The target is a muconolactone Delta-isomerase family protein from Actinomycetes.

Target sequence: MEFLVRLETQLPATMSPAERNALLERESAQGRELRRDGVIKAIWRLPGRLANVGIWTVDGAEALHSALASLPAWPWMTVTVTTLAAHPLMSDETQQSSPGARPPAEVPQKSACRILPGQSACCDSR

Starting nanobody binder, numbered sequentially along the chain: EVQLVESGGGLVQAGGSLRLSCVASGITISDHLLAWYRQPPGNERDWVATIFVDDTDYADSVKGRFTVSRDNAKNTLYLQMNSLEPEDTATYYCWDYDLGIWGQGTLVTVSS

Predicted complex (target, then binder):
């Protein structure tokens, strides 16, 4: 199963710089292991923050929880998870012919995109 | 291949200065959380300094003597070490948090 995972780490202000860097070292090493094991399929930095968004591939919600909990910084993480399913456009191909598939809806569309045409809504056609 | 390569280590007398460089290849590190660590002979690796965006932090033992900086045009992390002491003798490593990788290290020896 694939999950869209957004996480942000907020370490306590009382953590010393030495403790923070020791924790971040362990966190980075575990992140590398999850990449190597194919658990983290893709990952993007959220600029200006100690945060990322990624595609995690595991065998269900319990496996996802265990993988997230294996991160040393887990007690200080804010995590958002969106379950993904295969989209029919991905199975209708000629994948070698490279059709222009839409990105997954990992970011919710604003509701204004469903309002009537001709209104000055957040659905900007330009 | 993505690599971090340290340079600038050597022999120096106490009170002297050195500037270490860590050049990244295969990736741009301008937005990365980067750090310097050091491993004294026969001891564990200790954190020295960290830089993230405009924030810098230092171990108490090096505050006021060492300065971490970054040159984005050269894709390079620096450590300026002033007022060196024999206790600063170590192999110095650069570390990239975002990639989870280390350089191979550069030896600094401070003679009394």
């Amino acid at each position: 199963m694939e999950f869209l995972v957004r996480l942000e780490t907020q370490l306590p202000a009382t953590m010393s710089p030495a403790e923070r860097n020791a924790l971040l070292e362990r966190e980075s090493a575990q992140g590398r292991e999850l990449r190597r094991d194919g658990v983290i399929k893709a990952i993007w930095r959220l600029p200006g923050r100690l945060a990322n968004v990624g595609i995690w591939t595991v065998d269900g919600a319990e496996a996802l929880h265990s993988a997230l909990a294996s991160l040393p910084a887990w007690p200080w993480m804010t995590v958002t998870v969106t379950t993904l399913a295969a989209h029919p456009l991905m199975s209708d191909e000629t994948q070698q012919s490279s059709p222009g598939a839409r990105p997954p809806a990992e970011v919710p569309q604003k509701s204004a995109c469903r309002i009537l045409p001709g209104q000055s809504a957040c659905c900007d056609s330009r | 291949e993505v690599q971090l390569v340290e340079s600038g280590g050597g022999l120096v007398q106490a009170g002297g200065s050195l500037r270490l460089s860590c050049v990244a290849s295969g990736i741009t590190i301008s937005d990365h959380l980067l750090a310097w660590y050091r491993q004294p002979p026969g001891n564990e690796r200790d954190w020295v300094a960290t830089i993230f965006v405009d924030d810098t932090d230092y171990a108490d033992s090096v505050k006021g003597r060492f300065t971490v900086s970054r040159d984005n045009a050269k894709n390079t992390l620096y450590l300026q070490m002033n007022s060196l002491e024999p206790e600063d003798t170590a192999t110095y490593y650069c570390w990239d948090y975002d990639l989870g990788i280390w350089g191979q290290g550069t030896l600094v020896t401070v003679s009394s």

Every structure and binding outcome here comes from a prediction model, and none has been measured in an assay.

The starting binder is the first template, the best design so far, on which edits are made. Its Asp98, in CDR3, rests against the target's Arg45 and forms a salt bridge with it. Does changing aspartate 98 to arginine give better predicted affinity than the template has? No, poorer. The model finds no reliable pose, probably because two positive charges now face each other. The template stays.

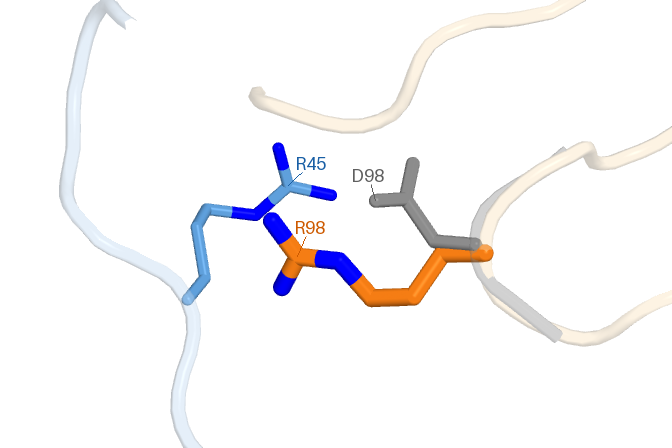
Aspartate 98 to arginine, overlaid on the template's pose by the target's Arg45, with the old side chain gray, the new one orange and target residues blue. The close-ups each come from a single predicted structure, whose polar contacts are dashed; some don't hold up in repeat predictions, and the text doesn't count them.

In the binder's CDR2, Thr56 has no steady contact, while Asp57 touches the target's Pro17 and Arg20, forming a salt bridge with the latter. Gly100, in CDR3, hydrogen-bonds through its backbone to the target's Ser28. Are threonine 56 to isoleucine, aspartate 57 to tyrosine and glycine 100 to phenylalanine together favourable or unfavourable for predicted binding? Unfavourable, and the placement becomes uncertain. Giving up the salt bridge may contribute, but the three edits cannot be separated.

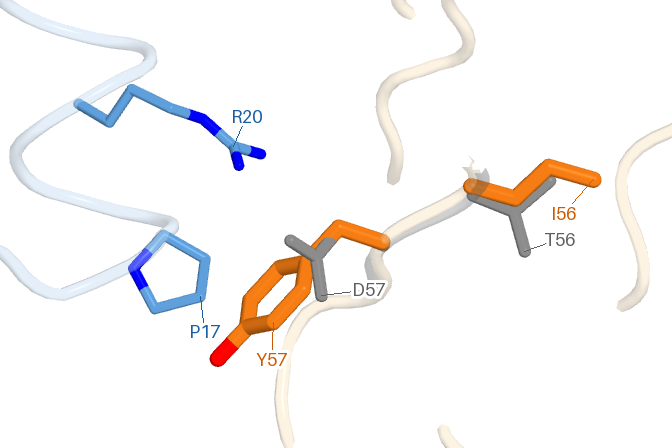
Aspartate 57 to tyrosine and threonine 56 to isoleucine, overlaid on the template's pose near the target's Pro17 and Arg20.

Is predicted binding gained or reduced with glycine 100 to valine alone, where the binder's backbone bonds to the target's Ser28? Reduced. No dependable pose emerges. Valine branches right beside the backbone, which may suit this stretch of loop poorly.

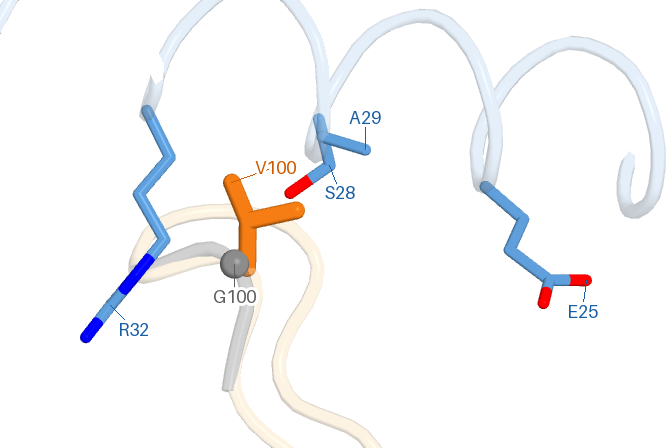
Glycine 100 to valine, overlaid on the template's pose by the target's Glu25, Ser28, Ala29 and Arg32.

The binder's His32, in CDR1, only grazes the target's Arg45. Might histidine 32 to phenylalanine be bad news for predicted binding? No, it is very good news. Phe32 lies against the target's Arg45, Arg49 and Leu50, and its larger, nonpolar ring plausibly suits the leucine and the hydrocarbon stems of the arginines. This design becomes the template.

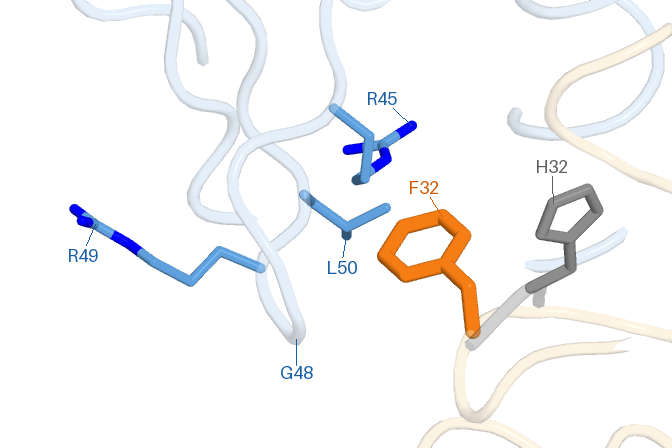
Histidine 32 to phenylalanine, with the target's Arg45, Gly48, Arg49 and Leu50.

The binder's Asp98 still pairs with the target's Arg45. Does aspartate 98 to glutamate improve on the template's predicted affinity? No, it is far poorer. Glu98 merely brushes the target's Arg45 and Cys123, the pose shifts, and the binder's Val53 leaves the target's Gly48. The charge is unchanged, so the salt bridge appears to depend on side-chain length too.

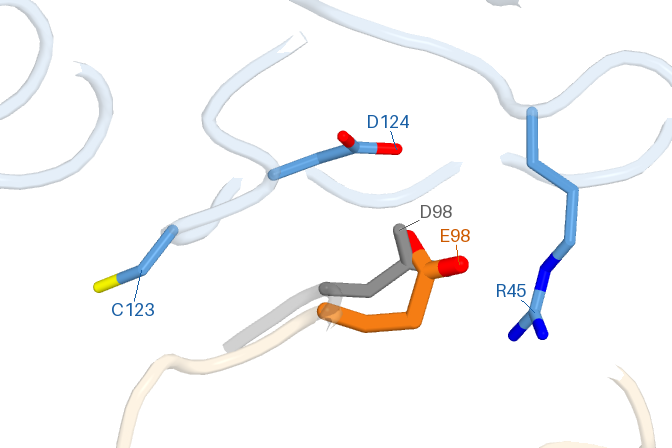
Aspartate 98 to glutamate, with the target's Arg45, Cys123 and Asp124.

The binder's Phe32 covers the target's Arg45, Arg49 and Leu50, its Leu33 grazes the target's Leu24, and its Leu99 makes a backbone hydrogen bond to the target's Arg32. Is the combination of phenylalanine 32 to tyrosine, leucine 33 to proline and leucine 99 to phenylalanine favourable for predicted binding? It is strongly unfavourable, with no trustworthy pose. Proline could distort the backbone at the end of CDR1, though either other edit may share the blame.

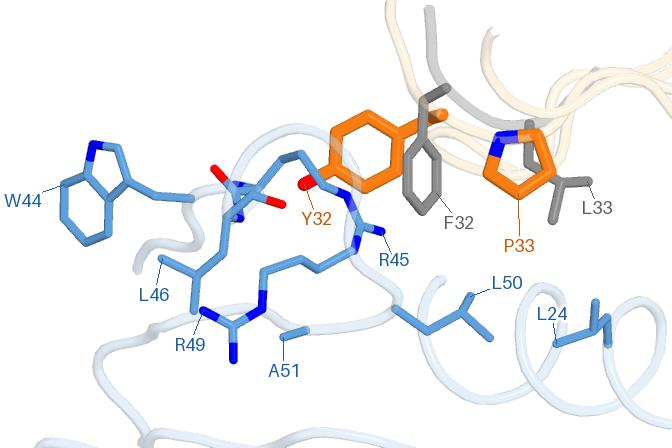
Phenylalanine 32 to tyrosine and leucine 33 to proline, overlaid on the template's pose near the target's Leu24, Arg45, Arg49 and Leu50.

Beside the binder's Leu99, with its backbone bond to the target's Arg32, Gly100 now only skims the target's Ser28 and Arg32. Is predicted binding gained or reduced with leucine 99 to glycine and glycine 100 to histidine? Gained. Gly99 has little contact, but His100 settles against the target's Glu25, Ser28, Ala29 and Arg32, hydrogen-bonding to Ser28 and, through the backbone, to Arg32. Elsewhere the binder's Phe52 takes over the target's Arg49 and Leu50 from Phe32, and the binder's Trp95 leaves the target's Leu24. A polar ring seems to suit this helix face, perhaps helped into place by the flexible glycine. Both edits enter the template.

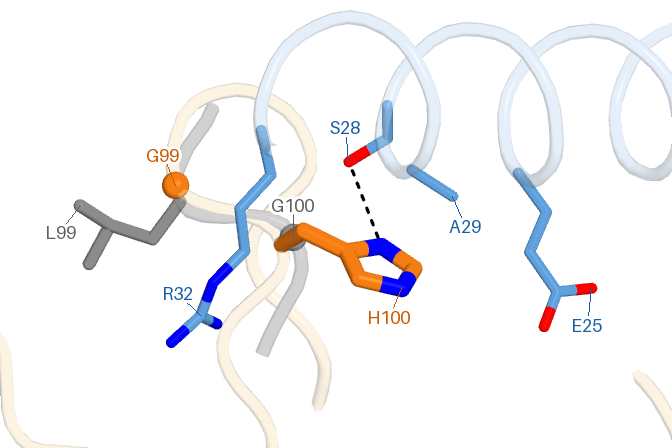
Glycine 100 to histidine and leucine 99 to glycine, with the target's Glu25, Ser28, Ala29 and Arg32.

The binder's Gly99 makes only slight contact with the target's Arg32. Would glycine 99 to serine be bad news for predicted binding? Yes, very bad: the model cannot place the binder with confidence. So slight a contact does not explain this. Leucine was tolerated here while position 100 was glycine, so the loop may need a glycine at one of the two positions.

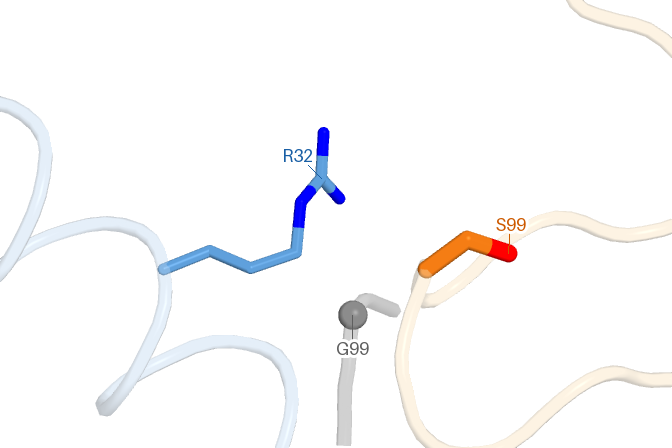
Glycine 99 to serine, with the target's Arg32.

The binder's Phe32 now rests only on the target's Arg45, its Asp54 in CDR2 has no steady partner, and its Asp96 in CDR3 grazes the target's Ser28. Do phenylalanine 32 to histidine, aspartate 54 to glycine and aspartate 96 to glutamate give better predicted affinity than the template has? Yes, better. The three positions keep the contacts they had, while the binder's Asp98 gains close contact with the target's Arg45. The cause is unclear, but with the binder's Phe52 covering the target's Arg49 and Leu50, phenylalanine may no longer be needed at 32. All three edits carry forward in the new template.

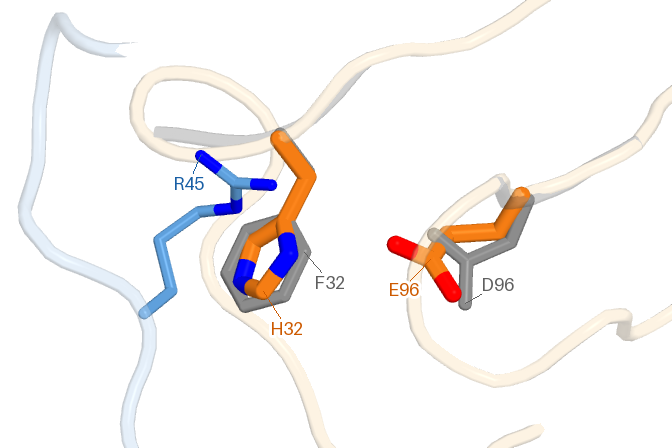
Phenylalanine 32 to histidine and aspartate 96 to glutamate, with the target's Arg45.

The binder's Phe52, in CDR2, lies on the target's Arg49 and Leu50. Its Tyr97, in CDR3, spans the target's Leu24, Glu27, Ser28 and Leu50, with a backbone bond to Ser28. Are phenylalanine 52 to threonine and tyrosine 97 to asparagine favourable or unfavourable for predicted binding? Strongly unfavourable, leaving no credible pose. Two small polar side chains probably cannot cover the leucines as the rings did. The template is unchanged.

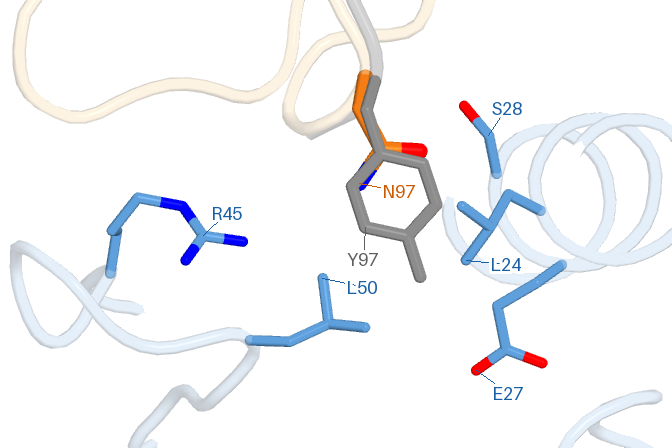
Tyrosine 97 to asparagine, overlaid on the template's pose by the target's Leu24, Glu27, Ser28, Arg45 and Leu50.

The binder's Leu33 skims the target's Leu24 and Leu50, its Asp57 meets the target's Pro17 and pairs with Arg20, and its Asp98 pairs with the target's Arg45. Is predicted binding gained or reduced with leucine 33 to aspartate, aspartate 57 to phenylalanine and aspartate 98 to asparagine? Greatly reduced, and the pose is uncertain. Both salt bridges lose their acid while a charge arrives beside two leucines, and any of these could be costly.

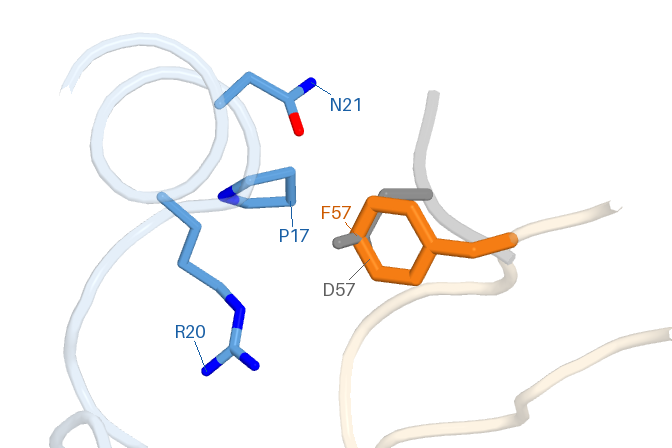
Aspartate 57 to phenylalanine, with the target's Pro17, Arg20 and Asn21.

The binder's Leu33 and Asp98 have those same partners, and its Glu96 brushes the target's Ser28. Are leucine 33 to valine, glutamate 96 to lysine and aspartate 98 to valine bad news for predicted binding? Yes, very bad, with no reliable placement. The set removes two acids and adds a positive charge opposite an arginine-rich surface, a likely mismatch, though no edit is isolated.

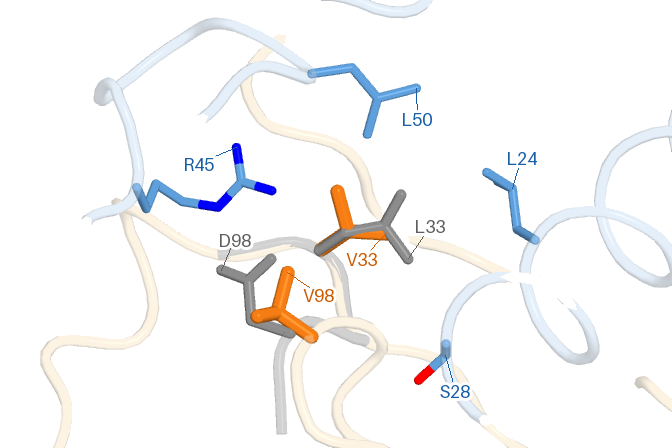
Aspartate 98 to valine and leucine 33 to valine, overlaid on the template's pose by the target's Leu24, Ser28, Arg45 and Leu50.

The binder's Asp57 touches the target's Pro17 and forms a salt bridge with Arg20. Does aspartate 57 to glutamate give better predicted affinity than the template has? No, about equal. Glu57 keeps both contacts and adds a hydrogen bond to the target's Asn21, while the binder's Asp31 loses the target's Pro47. Unlike position 98, this site seems to have room for either acid. The template keeps aspartate.

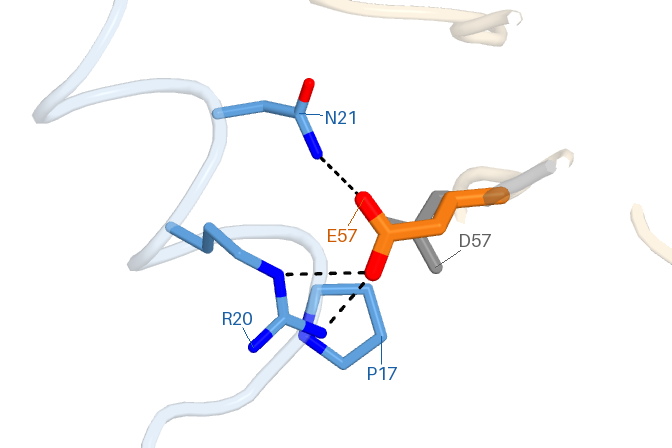
Aspartate 57 to glutamate, with the target's Pro17, Arg20 and Asn21.

The binder's Phe52 covers the target's Arg49 and Leu50, its Asp98 pairs with the target's Arg45, and its His100 lies along the target's Glu25, Ser28, Ala29 and Arg32. Are phenylalanine 52 to tyrosine, aspartate 98 to asparagine and histidine 100 to arginine favourable for predicted binding? They are strongly unfavourable, and no convincing pose results. The lost salt bridge and a new positive charge beside the target's Arg32 are both plausible causes.

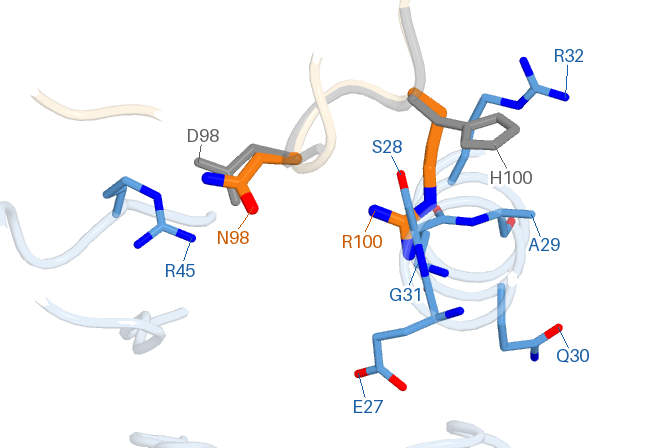
Histidine 100 to arginine and aspartate 98 to asparagine, overlaid on the template's pose near the target's Ser28, Arg32 and Arg45.

The binder's Phe52 and Tyr97 share the target's Leu50, and its Tyr97 and His100 both hydrogen-bond to the target's Ser28. Is predicted binding gained or reduced with phenylalanine 52 to tryptophan, tyrosine 97 to phenylalanine and histidine 100 to tryptophan? Sharply reduced, with the placement in doubt. All three remain aromatic, so ring size or the missing tyrosine hydroxyl may matter.

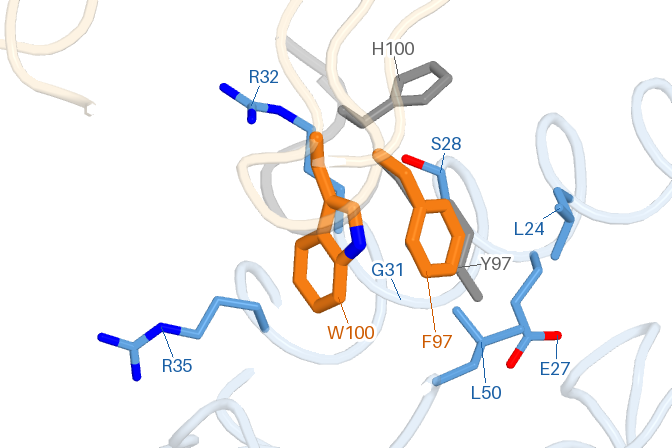
Histidine 100 to tryptophan and tyrosine 97 to phenylalanine, with target residues including Leu24, Glu27, Ser28, Arg32 and Leu50.

The binder's His100 contacts the target's Glu25, Ser28, Ala29 and Arg32 and hydrogen-bonds to Ser28. Is histidine 100 to glutamine alone bad news for predicted binding? Yes, very bad. Gln100 still reaches the target's Ser28, Ala29 and Arg32, but the Glu25 contact and the hydrogen bond are gone, and the binder's Asp98 no longer sits snugly on the target's Arg45. Polarity alone seems insufficient without the shape of histidine's ring.

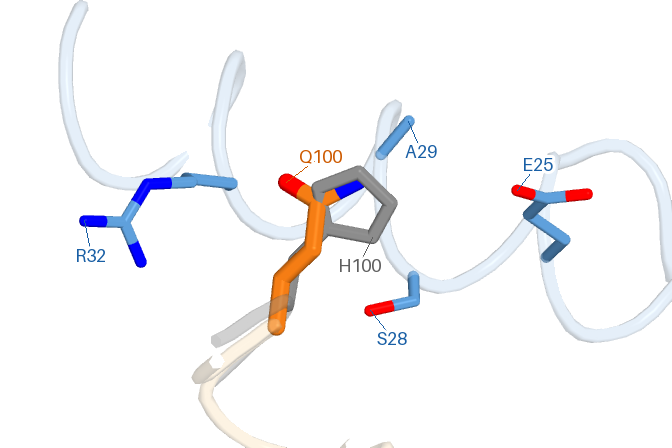
Histidine 100 to glutamine, with the target's Glu25, Ser28, Ala29 and Arg32.

The binder's His32 and Asp98 both meet the target's Arg45, and its His100 holds the helix around the target's Ser28. Do histidine 32 to glutamate, aspartate 98 to alanine and histidine 100 to arginine improve on the template's predicted affinity? No, it is far poorer, without a dependable pose. An acid at 32 apparently cannot make up for losing both Asp98 and His100, though its own effect is unknown.

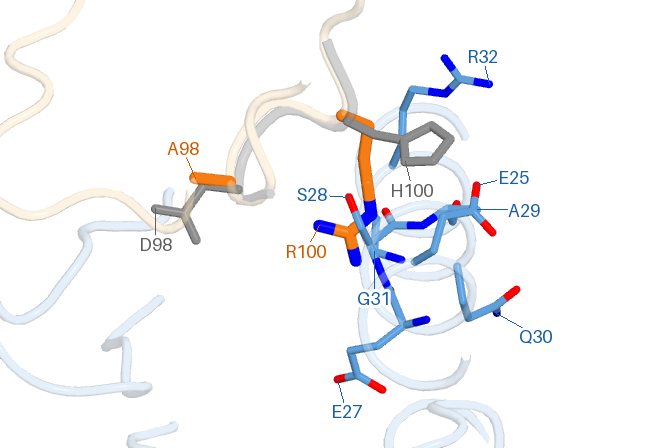
Histidine 100 to arginine and aspartate 98 to alanine, overlaid on the template's pose near the target's Glu25, Ser28, Ala29 and Arg32.

The binder's Val53, in CDR2, rests on the target's Gly48. Is valine 53 to glutamine favourable or unfavourable for predicted binding? Neither; it looks neutral. Gln53 makes the same contact, which suggests that this spot asks little of the side chain. The template keeps valine.

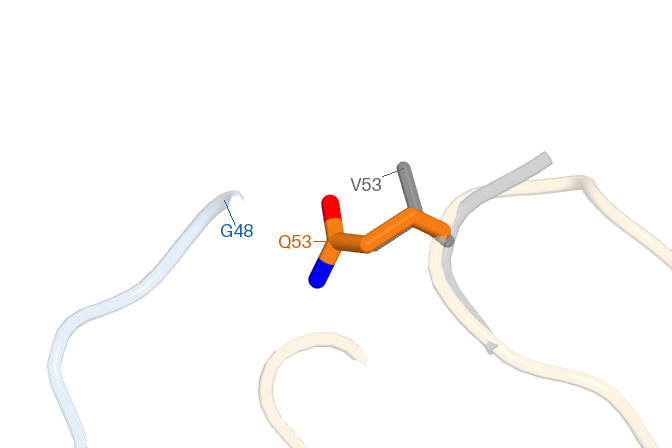
Valine 53 to glutamine, with the target's Gly48.

Is predicted binding gained or reduced with aspartate 98 to asparagine alone, where the binder forms its salt bridge with the target's Arg45? Greatly reduced, and the model finds no secure pose. Asparagine has nearly the same shape but no charge, so the charge appears essential. This edit could by itself account for the poor showing of the two earlier combinations that contain it.

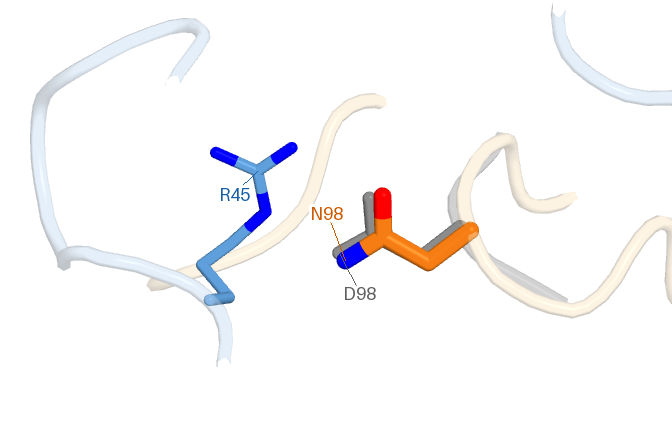
Aspartate 98 to asparagine, overlaid on the template's pose by the target's Arg45.

The best design overall is the standing template, which has a confidently modelled interface and far better predicted binding than the start. It carries aspartate 54 to glycine, aspartate 96 to glutamate, leucine 99 to glycine and glycine 100 to histidine, with position 32 back at histidine.

Final binder sequence: EVQLVESGGGLVQAGGSLRLSCVASGITISDHLLAWYRQPPGNERDWVATIFVGDTDYADSVKGRFTVSRDNAKNTLYLQMNSLEPEDTATYYCWEYDGHIWGQGTLVTVSS

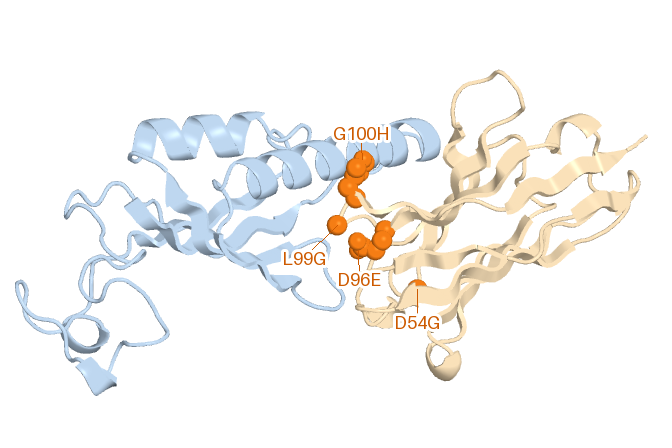
The whole final complex, with the target pale blue, the binder pale orange and the side chains that differ from the start as orange spheres.

The predictions favor a binder that meets this target's arginines with acids. Position 98 needs aspartate, apparently for both its charge and its short reach to the target's Arg45, while position 57 accepts either aspartate or glutamate opposite the target's Arg20. Along the target's helix from Glu25 to Arg32, they favor histidine at binder position 100, preceded by glycine at 99.

Rings supply much of the remaining modelled interface. The binder's Tyr97 spans the target's Leu24, Glu27, Ser28 and Leu50, its Phe52 covers the target's Arg49 and Leu50, and its His32 rests on the target's Arg45. The unedited Trp47, Thr50 and Trp95 of the binder hold the target's helical surface from Pro17 to Ser28. Binder position 53 tolerates valine or glutamine.

The predictions argue against neutralising, reversing or lengthening the binder's Asp98, against serine at 99 beside His100, and against valine or glutamine at 100. Designs that replace Phe52, Tyr97 or Leu33, or remove the acid at 57, also fare poorly, but those edits appear only in combinations, so the case against each is less certain.